# Shaping an antibody for NHP2-like protein 1

How does one antibody surface suit both oil and charge? This site on NHP2-like protein 1 sets the leucines and proline of a helix beside acidic side chains, with tyrosines and polar loops nearby. Burying hydrocarbon is generally rewarding, but a polar group stripped of water needs a new partner.

Target sequence: QTEADVNPKAYPLADAHLTKKLLDLVQQSCNYKQLRKGANEATKTLNRGISEFIVMAADAEPLEIILHLPLLCEDKNVPYVFVRSKRALGRACGVSRPVIACSVTIKEGSQLKQQIQSIQQSIERLLV

Starting antibody variable domains: VH: QVQLVQSGAEVKKPGASVKVSCKGSGYKFKGTRIHWVRQAPGQRLEWIGEIHPVEEIAYYNQKFKGRVTLTVDISASTAYMELSSLRSEDTAVYYCARQDKYGKLRVLGDVWGQGTLVTVSS VL: DVVMTQSPLSLPVTPGEPASISCRSSQSVLDSDGNNYLNWYLQKPGQSPQLLIYGASNRASGVPDRFSGSGSGTDFTLKISRVEAEDVGVYYCMQNLQKPATFGQGTKVEIK

A model of the two together, with the target as the first chain:
């Protein structure tokens, strides 16, 4: 899909370069047990204050089921971003089904700290 | 320069509706949230609600439930507040204000519109 | 709703003298992220509110250093070290940790 075919409410949308970095980090976060999968789980991590950033899928059907997440992320000062494909996000999360949202969580002493910080900066540049 | 410019003053009769516009310029409109706040003569500021332009999801102060609708037109960089079933108590200056992020803090009202006087009288 | 209570409600001042305004919230406005969601605004006569202090203690861009904010949780103070004639107006505290966002009653600062 091109950017023109994406629901405009899926904002901000990662480009191809950032999407690759995001999905790689999501996969590593899963391997290091720093990942919660699903919209409900993402909501829980935001309310508990344990989320580093949120990734959502722009092709969620209906998209409205996850649109509370951008607003909650802003209220909790958590970076958030959309990728195009729920199937690609699901594969990065290590499952054989689509995933429409996930949360990379805070872990003290994480080996992923620098990568997470780099991604958070990249996401925040999209929102400016 | 970052600006919020509101529509002009309105005089309405009880039972009518009013729609106030708020046009943003000088920043990425769809990247920030817009709040609406009113001030009746001699009274404190009162939060009406907020809307995120992209998601078009609004939250409302329950004191106005059923009477206020917040909308946006992203292509025009404009937010709207519509208040229906007007009463004399709704006479106030209505402000839009943007929410921006300063470091890790969300900050309501770093920029305000000039205000729109709505007068409700017979 | 979180109730914001300011004191005093009226504050006549002599130019060059300090001024202090208190704001108390009915619930803590300190979030788990360590930030206080407490702002101060000045509304000069005939004007829109303008941001002075955000996050309890941070001066907004362009705000003179004679303005300072302090406090945490439920008790907050705005101080003006040397009041100038341009500082007249109504000062409001506001919390936006919880919805609805709520404002104090206002403190009217006047030159006597």
């Amino acid at each position: 899909q091109t950017e023109a075919d994406v629901n405009p409410k899926a904002y901000p949308l990662a480009d191809a370069h950032l999407t690759k970095k995001l999905l790689d980090l999501v996969q590593q976060s899963c391997n290091y047990k720093q990942l919660r999968k699903g919209a409900n789980e993402a909501t829980k991590t935001l309310n508990r204050g344990i989320s580093e950033f949120i990734v959502m899928a722009a092709d969620a059907e209906p998209l409205e089921i996850i649109l509370h997440l951008p607003l909650l992320c802003e209220d909790k000062n958590v970076p958030y971003v959309f990728v195009r494909s729920k199937r690609a996000l699901g594969r990065a999360c290590g499952v054989s089904r689509p995933v429409i949202a996930c949360s990379v969580t805070i872990k003290e002493g994480s080996q992923l700290k620098q990568q997470i910080q780099s991604i958070q900066q990249s996401i925040e540049r999209l929102l400016v | 320069q970052v600006q919020l410019v509101q529509s002009g003053a309105e005089v309405k009769k009880p039972g009518a509706s009013v729609k106030v516009s708020c046009k943003g310029s000088g920043y990425k409109f769809k990247g920030t949230r817009i709040h609406w706040v009113r001030q009746a003569p001699g009274q404190r500021l009162e939060w009406i609600g907020e809307i995120h332009p992209v998601e078009e999801i609004a939250y409302y102060n329950q004191k106005f439930k059923g009477r206020v609708t917040l909308t946006v037109d992203i292509s025009a960089s404009t937010a709207y507040m519509e208040l229906s079933s007007l009463r004399s108590e709704d006479t106030a200056v209505y402000y839009c204000a943007r929410q921006d992020k300063y470091g890790k803090l969300r900050v309501l009202g770093d920029v305000w519109g000039q205000g729109t006087l709505v007068t409700v009288s017979s | 709703d979180v109730v914001m209570t300011q004191s005093p409600l009226s504050l006549p001042v002599t130019p060059g003298e300090p001024a202090s305004i208190s704001c108390r919230s009915s619930q803590s406005v300190l979030d788990s992220d360590g930030n206080n969601y407490l702002n101060w605004y000045l509304q000069k006569p005939g004007q829109s509110p303008q941001l002075l202090i955000y996050g309890a203690s941070n001066r907004a861009s362009g705000v003179p250093d004679r303005f300072s904010g302090s406090g945490s949780g439920t008790d907050f103070t705005l101080k003006i070290s040397r009041v100038e004639a341009e500082d007249v107006g109504v000062y409001y505290c506001m919390q936006n940790l919880q919805k609805p966002a709520t404002f104090g009653q206002g403190t009217k600062v006047e030159i006597k």

All structures and binding effects described here come from computer prediction, not from laboratory measurement. Numbering runs sequentially along each chain. Antibody residues are marked heavy or light, and all others belong to the target. Each candidate is built from and compared with the reference, the best design so far.

## 1. Heavy 33, 52, 105 and light 37

Q: What does heavy R33→T + H52→V + L105→S, with light Y37→N, do to the starting design?

A: Computed binding goes down, so the start remains the reference. The candidate removes the side chains behind heavy R33's salt bridges to target E74 and D75, heavy H52's hydrogen bond to E74 and light Y37's to N77. Those losses plausibly matter, but no reliable pose emerges to show new contacts.

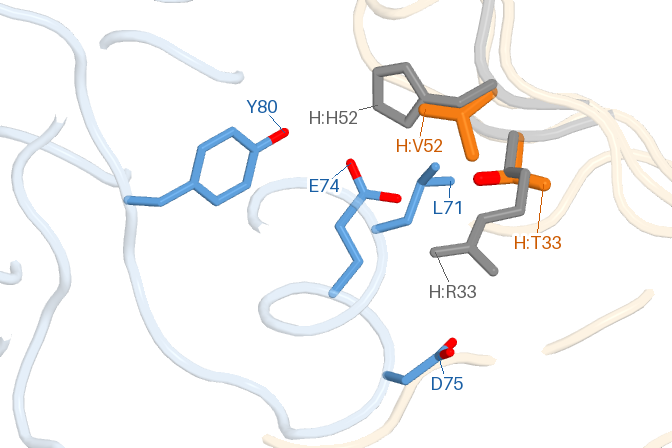
Heavy R33→T + H52→V is laid onto the earlier pose near target L71, E74 and D75, with old side chains gray, new ones orange and target residues blue. The close-ups each come from a single predicted structure, whose polar contacts are dashed; the discussion ignores those that don't recur across predictions.

## 2. Heavy 55 and 59

Q: What about heavy E55→Y + Y59→D?

A: The calculation strongly favors it, and it becomes the reference. Heavy E55 only grazed the target. The tyrosine lies against L67, P70 and L71 and hydrogen-bonds to Y80 and the Y11 backbone, while heavy D59 gives up contact with L71. A ring with a polar tip seems to suit this mixed patch, though neither mutation is tested alone.

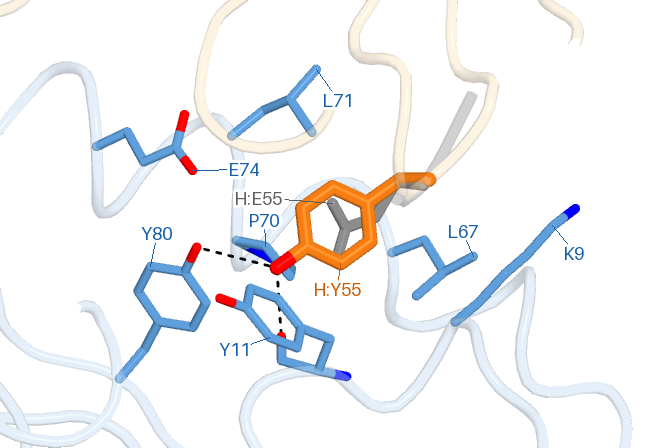
Heavy E55→Y is shown among target Y11, L67, P70, L71 and Y80.

## 3. Heavy 55 and 106

Q: How does heavy Y55→W + R106→Y fare?

A: It is expected to hurt badly. Tryptophan keeps the hydrophobic contacts, but hydrogen-bonds to the K9 backbone instead of Y11 and Y80. Heavy Y106 rests on E74 and N77, losing arginine's bond to the D75 backbone. Extra packing apparently cannot replace these particular polar links.

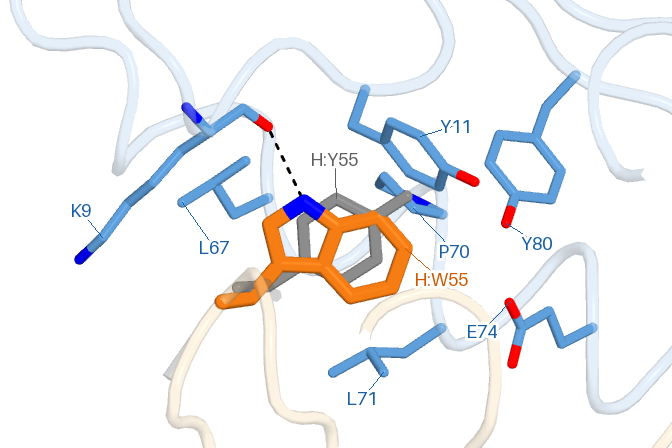
Heavy Y55→W appears beside target K9, Y11, P70 and Y80.

## 4. Heavy 54 and 55

Q: What follows from heavy V54→L + Y55→F?

A: Computed binding falls sharply. Heavy L54 touches Y11 as valine did. Heavy F55 meets K9, L67 and P70, but loses the L71 contact and the hydrogen bonds to Y11 and Y80. The missing hydroxyl is the likeliest cause, although the leucine may contribute.

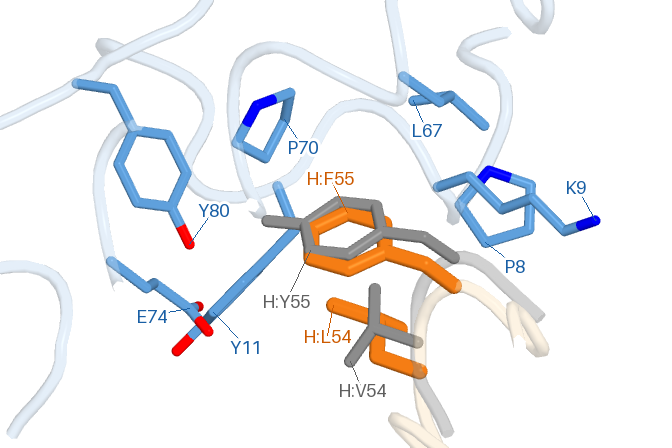
Heavy V54→L + Y55→F is drawn with target K9, Y11, L67, P70 and Y80.

## 5. Heavy 59 and light 33

Q: Where does heavy D59→Y + light D33→K lead?

A: Computed binding goes up, and both mutations carry forward. The restored heavy Y59 covers L71 again. Light K33 brushes G49, S51 and K76 through V78, where aspartate had no consistent contact. Either the recovered packing or the removal of negative charges near an acidic helix could explain the gain.

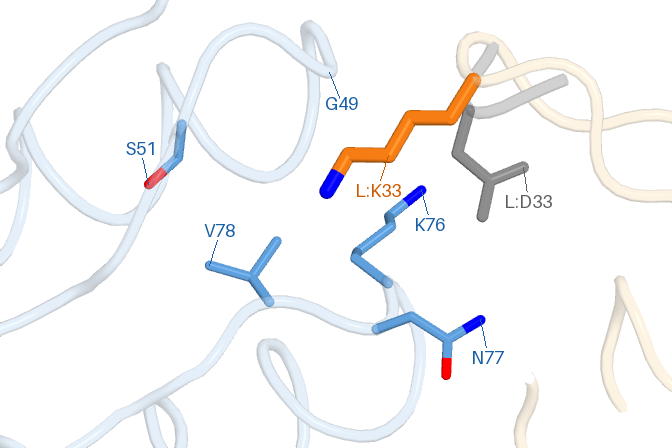
Light D33→K is shown near target G49, K76 and N77, with the old binder laid onto the new pose.

## 6. Heavy 31, 55, 102 and 105

Q: What happens with heavy G31→T + Y55→I + Y102→I + L105→I?

A: The calculation disfavors it. Heavy I55 sits against L67, P70 and L71 but cannot make tyrosine's hydrogen bonds, which probably outweighs heavy T31's new contact with L127. Heavy positions 102 and 105 make little or no contact before or after.

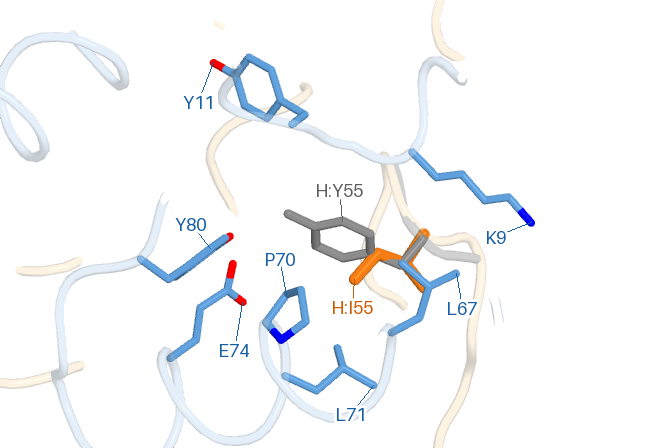
Heavy Y55→I appears with target Y11, L67, P70, L71 and Y80.

## 7. Heavy 55 and light 35

Q: And heavy Y55→I + light N35→K?

A: This pair is expected to hurt greatly. Isoleucine again offers packing without the bonds to Y11 and Y80, and light K35 loses asparagine's faint touch on N77. Hydrocarbon alone looks insufficient at heavy 55, though the contacts do not explain why this drop is larger.

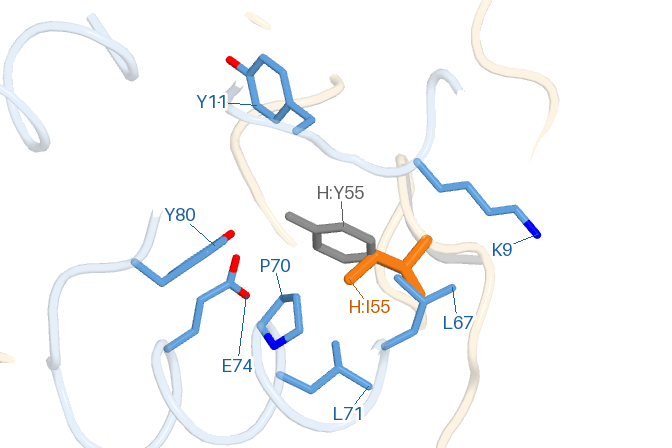
Heavy Y55→I is drawn beside target Y11, P70 and Y80.

## 8. Heavy 33, 106 and light 32, 37

Q: What comes of heavy R33→G + R106→Y, with light S32→V + Y37→S?

A: Computed binding drops steeply, and the antibody shifts on the target. Glycine forfeits the salt bridges to E74 and D75, heavy Y106 loses the D75 backbone bond, and light S37 loses the bond to N77. New packing, including light V32 against G49 and I106, seems poor compensation.

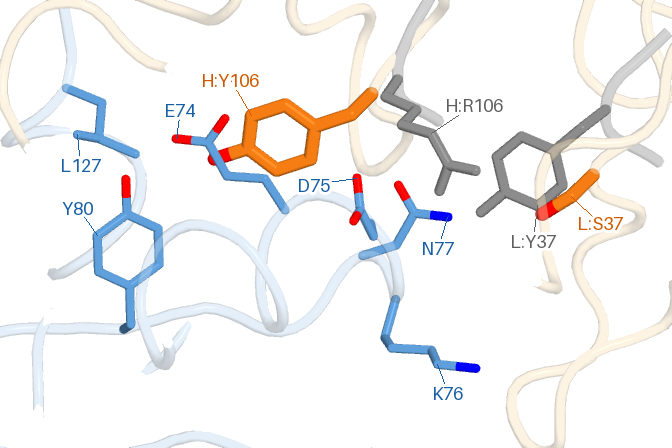
Heavy R106→Y + light Y37→S is shown near target E74, D75 and N77.

## 9. Heavy 30 and light 32

Q: How does heavy K30→Y + light S32→L compare?

A: Computed binding is essentially unchanged, and the reference stays. Heavy Y30 leans on Y11 as lysine did, while light L32 skims N47, R48 and G49, where serine skimmed G49. Light Y37's bond to N77 disappears, suggesting that it is dispensable here.

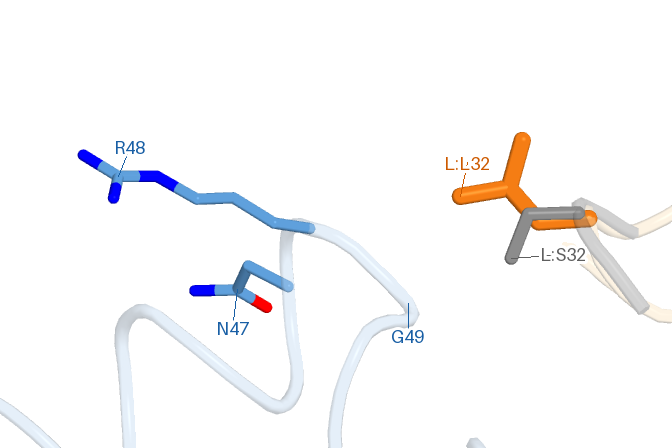
Light S32→L appears beside target N47, R48 and G49.

## 10. Heavy 33, 59, 105 and light 37

Q: What is the effect of heavy R33→W + Y59→R + L105→I, with light Y37→K?

A: It is strongly disfavored by the calculation. Heavy W33 still touches L71 but cannot form arginine's salt bridges, and hydrogen bonds vanish at heavy 52, heavy 106 and light 37. Heavy R59 now pairs with D75 and heavy R106 with E74, so charge supplied from other positions appears to be no substitute.

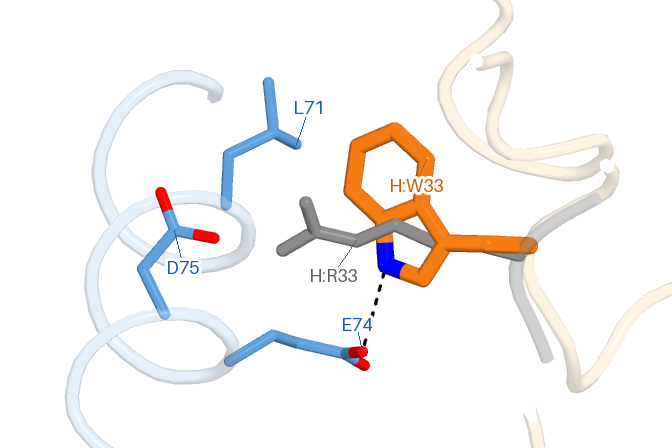
Heavy R33→W is drawn with target L71, E74 and D75.

## 11. Heavy 55, 102, 105 and light 33

Q: What about heavy Y55→I + Y102→P + L105→I, with light K33→D?

A: Computed binding goes far down. Heavy I55 retains P70 and L71 but lacks tyrosine's hydrogen bonds, a likely cost. Light D33 stays marginal, and heavy P102 and I105 add no contact. Elsewhere, heavy K104 loses its backbone bond to N77, while light D31 gains a salt bridge to K76.

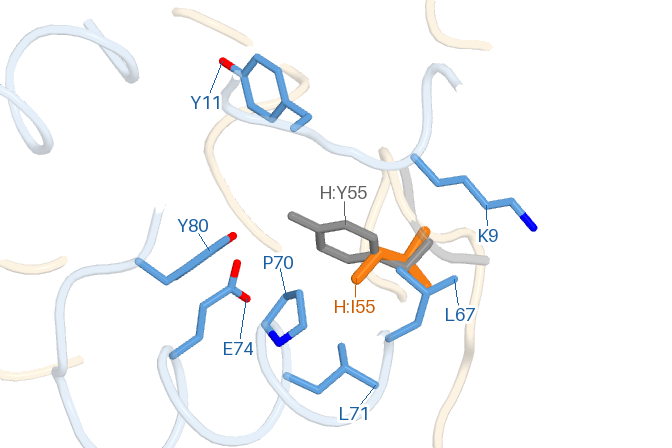
Heavy Y55→I is shown among target Y11, P70, L71 and Y80.

## 12. Heavy 30, 55, 57 and light 99

Q: How does heavy K30→W + Y55→M + I57→W, with light K99→Y, turn out?

A: It is expected to hurt severely. Methionine lacks heavy Y55's hydroxyl, and tyrosine lacks the charge that pairs light K99 with D75. The tryptophans might also crowd Y11, L67 and L71, but the pose is too uncertain to tell.

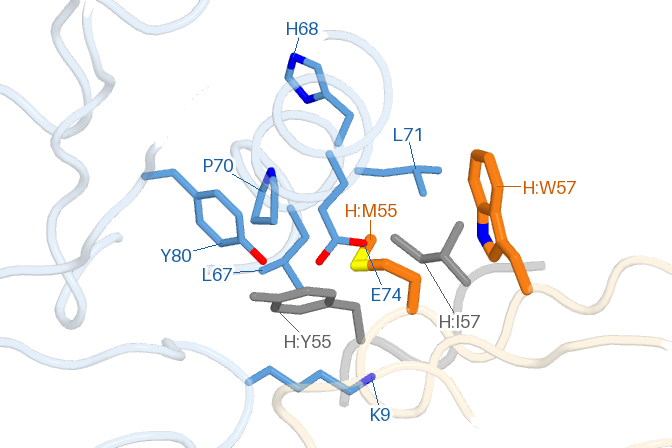
Heavy Y55→M + I57→W appears near target L67, P70, L71 and Y80.

## 13. Heavy 33 and 55

Q: What does heavy R33→G + Y55→L bring?

A: A large fall in computed binding. Glycine gives up arginine's hold on L71, E74 and D75. Leucine touches K9, L67 and L71 without tyrosine's hydrogen bonds. Both losses probably count, in unknown proportions.

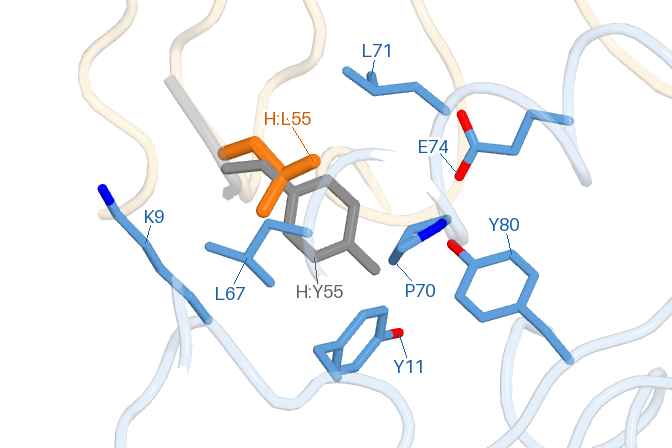
Heavy Y55→L is drawn with target K9, Y11, L67, L71 and Y80.

## 14. Heavy 29, 32, 57 and 102

Q: What happens with heavy F29→K + T32→K + I57→V + Y102→K?

A: The set is expected to help and becomes the reference. Heavy V57 keeps isoleucine's contacts with L67 and L71, and heavy Y55 gains packing against K9 and Y80. The lysines, like the residues they replace, make no lasting contact. The smaller valine may let the tyrosine settle, or added charge may act at a distance, but neither effect is isolated.

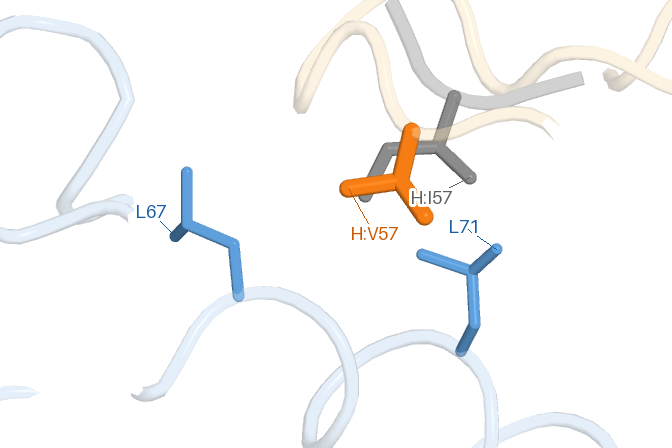
Heavy I57→V is shown beside target L67 and L71.

## 15. Heavy 52 and 55

Q: Where does heavy H52→V + Y55→V lead?

A: The calculation disfavors it heavily and finds no dependable pose. In the reference, both rings touch L71, with histidine hydrogen-bonding to E74 and tyrosine to Y11 and Y80. Valines presumably lack both the reach and the polarity needed.

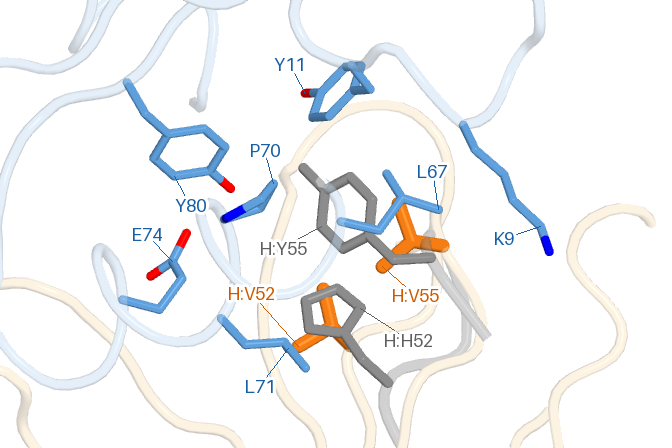
Heavy H52→V + Y55→V appears with target Y11, L71, E74 and Y80.

## 16. Heavy 33, 101, 106 and light 37

Q: What follows from heavy R33→Q + K101→N + R106→K, with light Y37→H?

A: Computed binding goes down sharply. Neutral heavy Q33 only grazes E74, where arginine paired with both acids. Heavy K106 keeps a salt bridge to D75 but loses the backbone bond. Faint contacts at heavy 101 and light 37 vanish, as do light K33's bonds to the K76 and N77 backbone. Arginine's broad, charged tip seems hard to imitate.

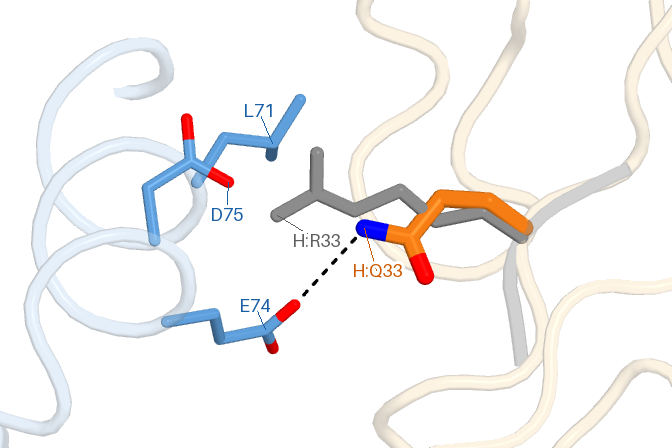
Heavy R33→Q is drawn near target L71, E74 and D75.

## 17. Heavy 33 and light 37

Q: How does heavy R33→L + light Y37→R fare?

A: It is expected to hurt a great deal, so the reference stands. Leucine touches L71 and E74 without pairing any charge, though light R37 gains a bond to the D75 backbone. The antibody shifts, heavy H52 loses its contacts, and heavy E50 approaches D75, where the like charges probably repel.

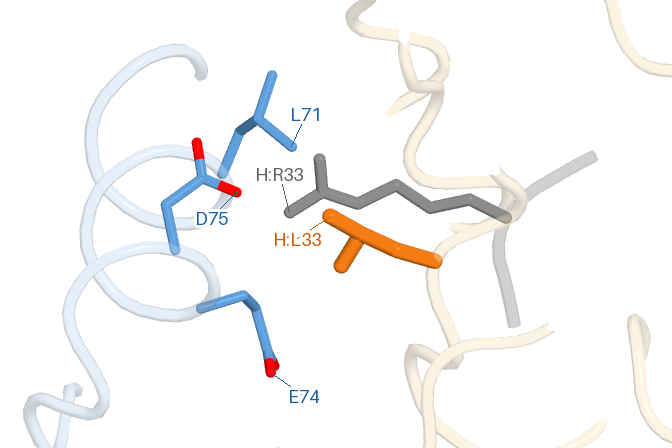
Heavy R33→L is shown with target L71, E74 and D75.

## What this target wants

The best design is candidate 14, whose computed binding is far above the start's and whose interface is confidently predicted. It carries heavy F29→K + T32→K + E55→Y + I57→V + Y102→K and light D33→K.

Final sequence: VH: QVQLVQSGAEVKKPGASVKVSCKGSGYKKKGKRIHWVRQAPGQRLEWIGEIHPVYEVAYYNQKFKGRVTLTVDISASTAYMELSSLRSEDTAVYYCARQDKKGKLRVLGDVWGQGTLVTVSS VL: DVVMTQSPLSLPVTPGEPASISCRSSQSVLDSKGNNYLNWYLQKPGQSPQLLIYGASNRASGVPDRFSGSGSGTDFTLKISRVEAEDVGVYYCMQNLQKPATFGQGTKVEIK

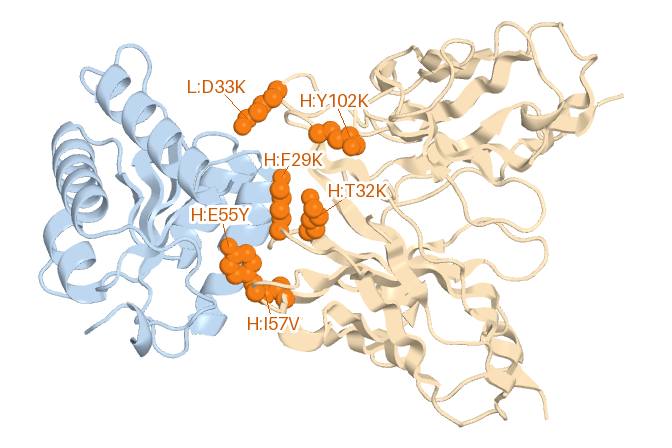
The final complex shows the target in pale blue and the binder in pale orange, with side chains that differ from the start as orange spheres.

The predictions favor tyrosine at heavy 55, with its ring against L67, P70 and L71 and hydrogen bonds to Y80 and the Y11 backbone. Around it, heavy V54 covers Y11, while a small hydrophobic residue at heavy 57 and tyrosine at heavy 59 cover the helix leucines.

At the acidic pair, they favor arginine at heavy 33 bridging E74 and D75, histidine at heavy 52 bonding to E74, and heavy R106 and light K99 pairing with D75. Heavy 30 and light 32 appear more tolerant.

Every candidate that replaces heavy Y55, R33, H52 or R106 is disfavored, although those mutations always come with others, so individual roles remain inferences. The predictions argue against trading these well-placed hydrogen bonds and charges for bulk or hydrophobic contact alone.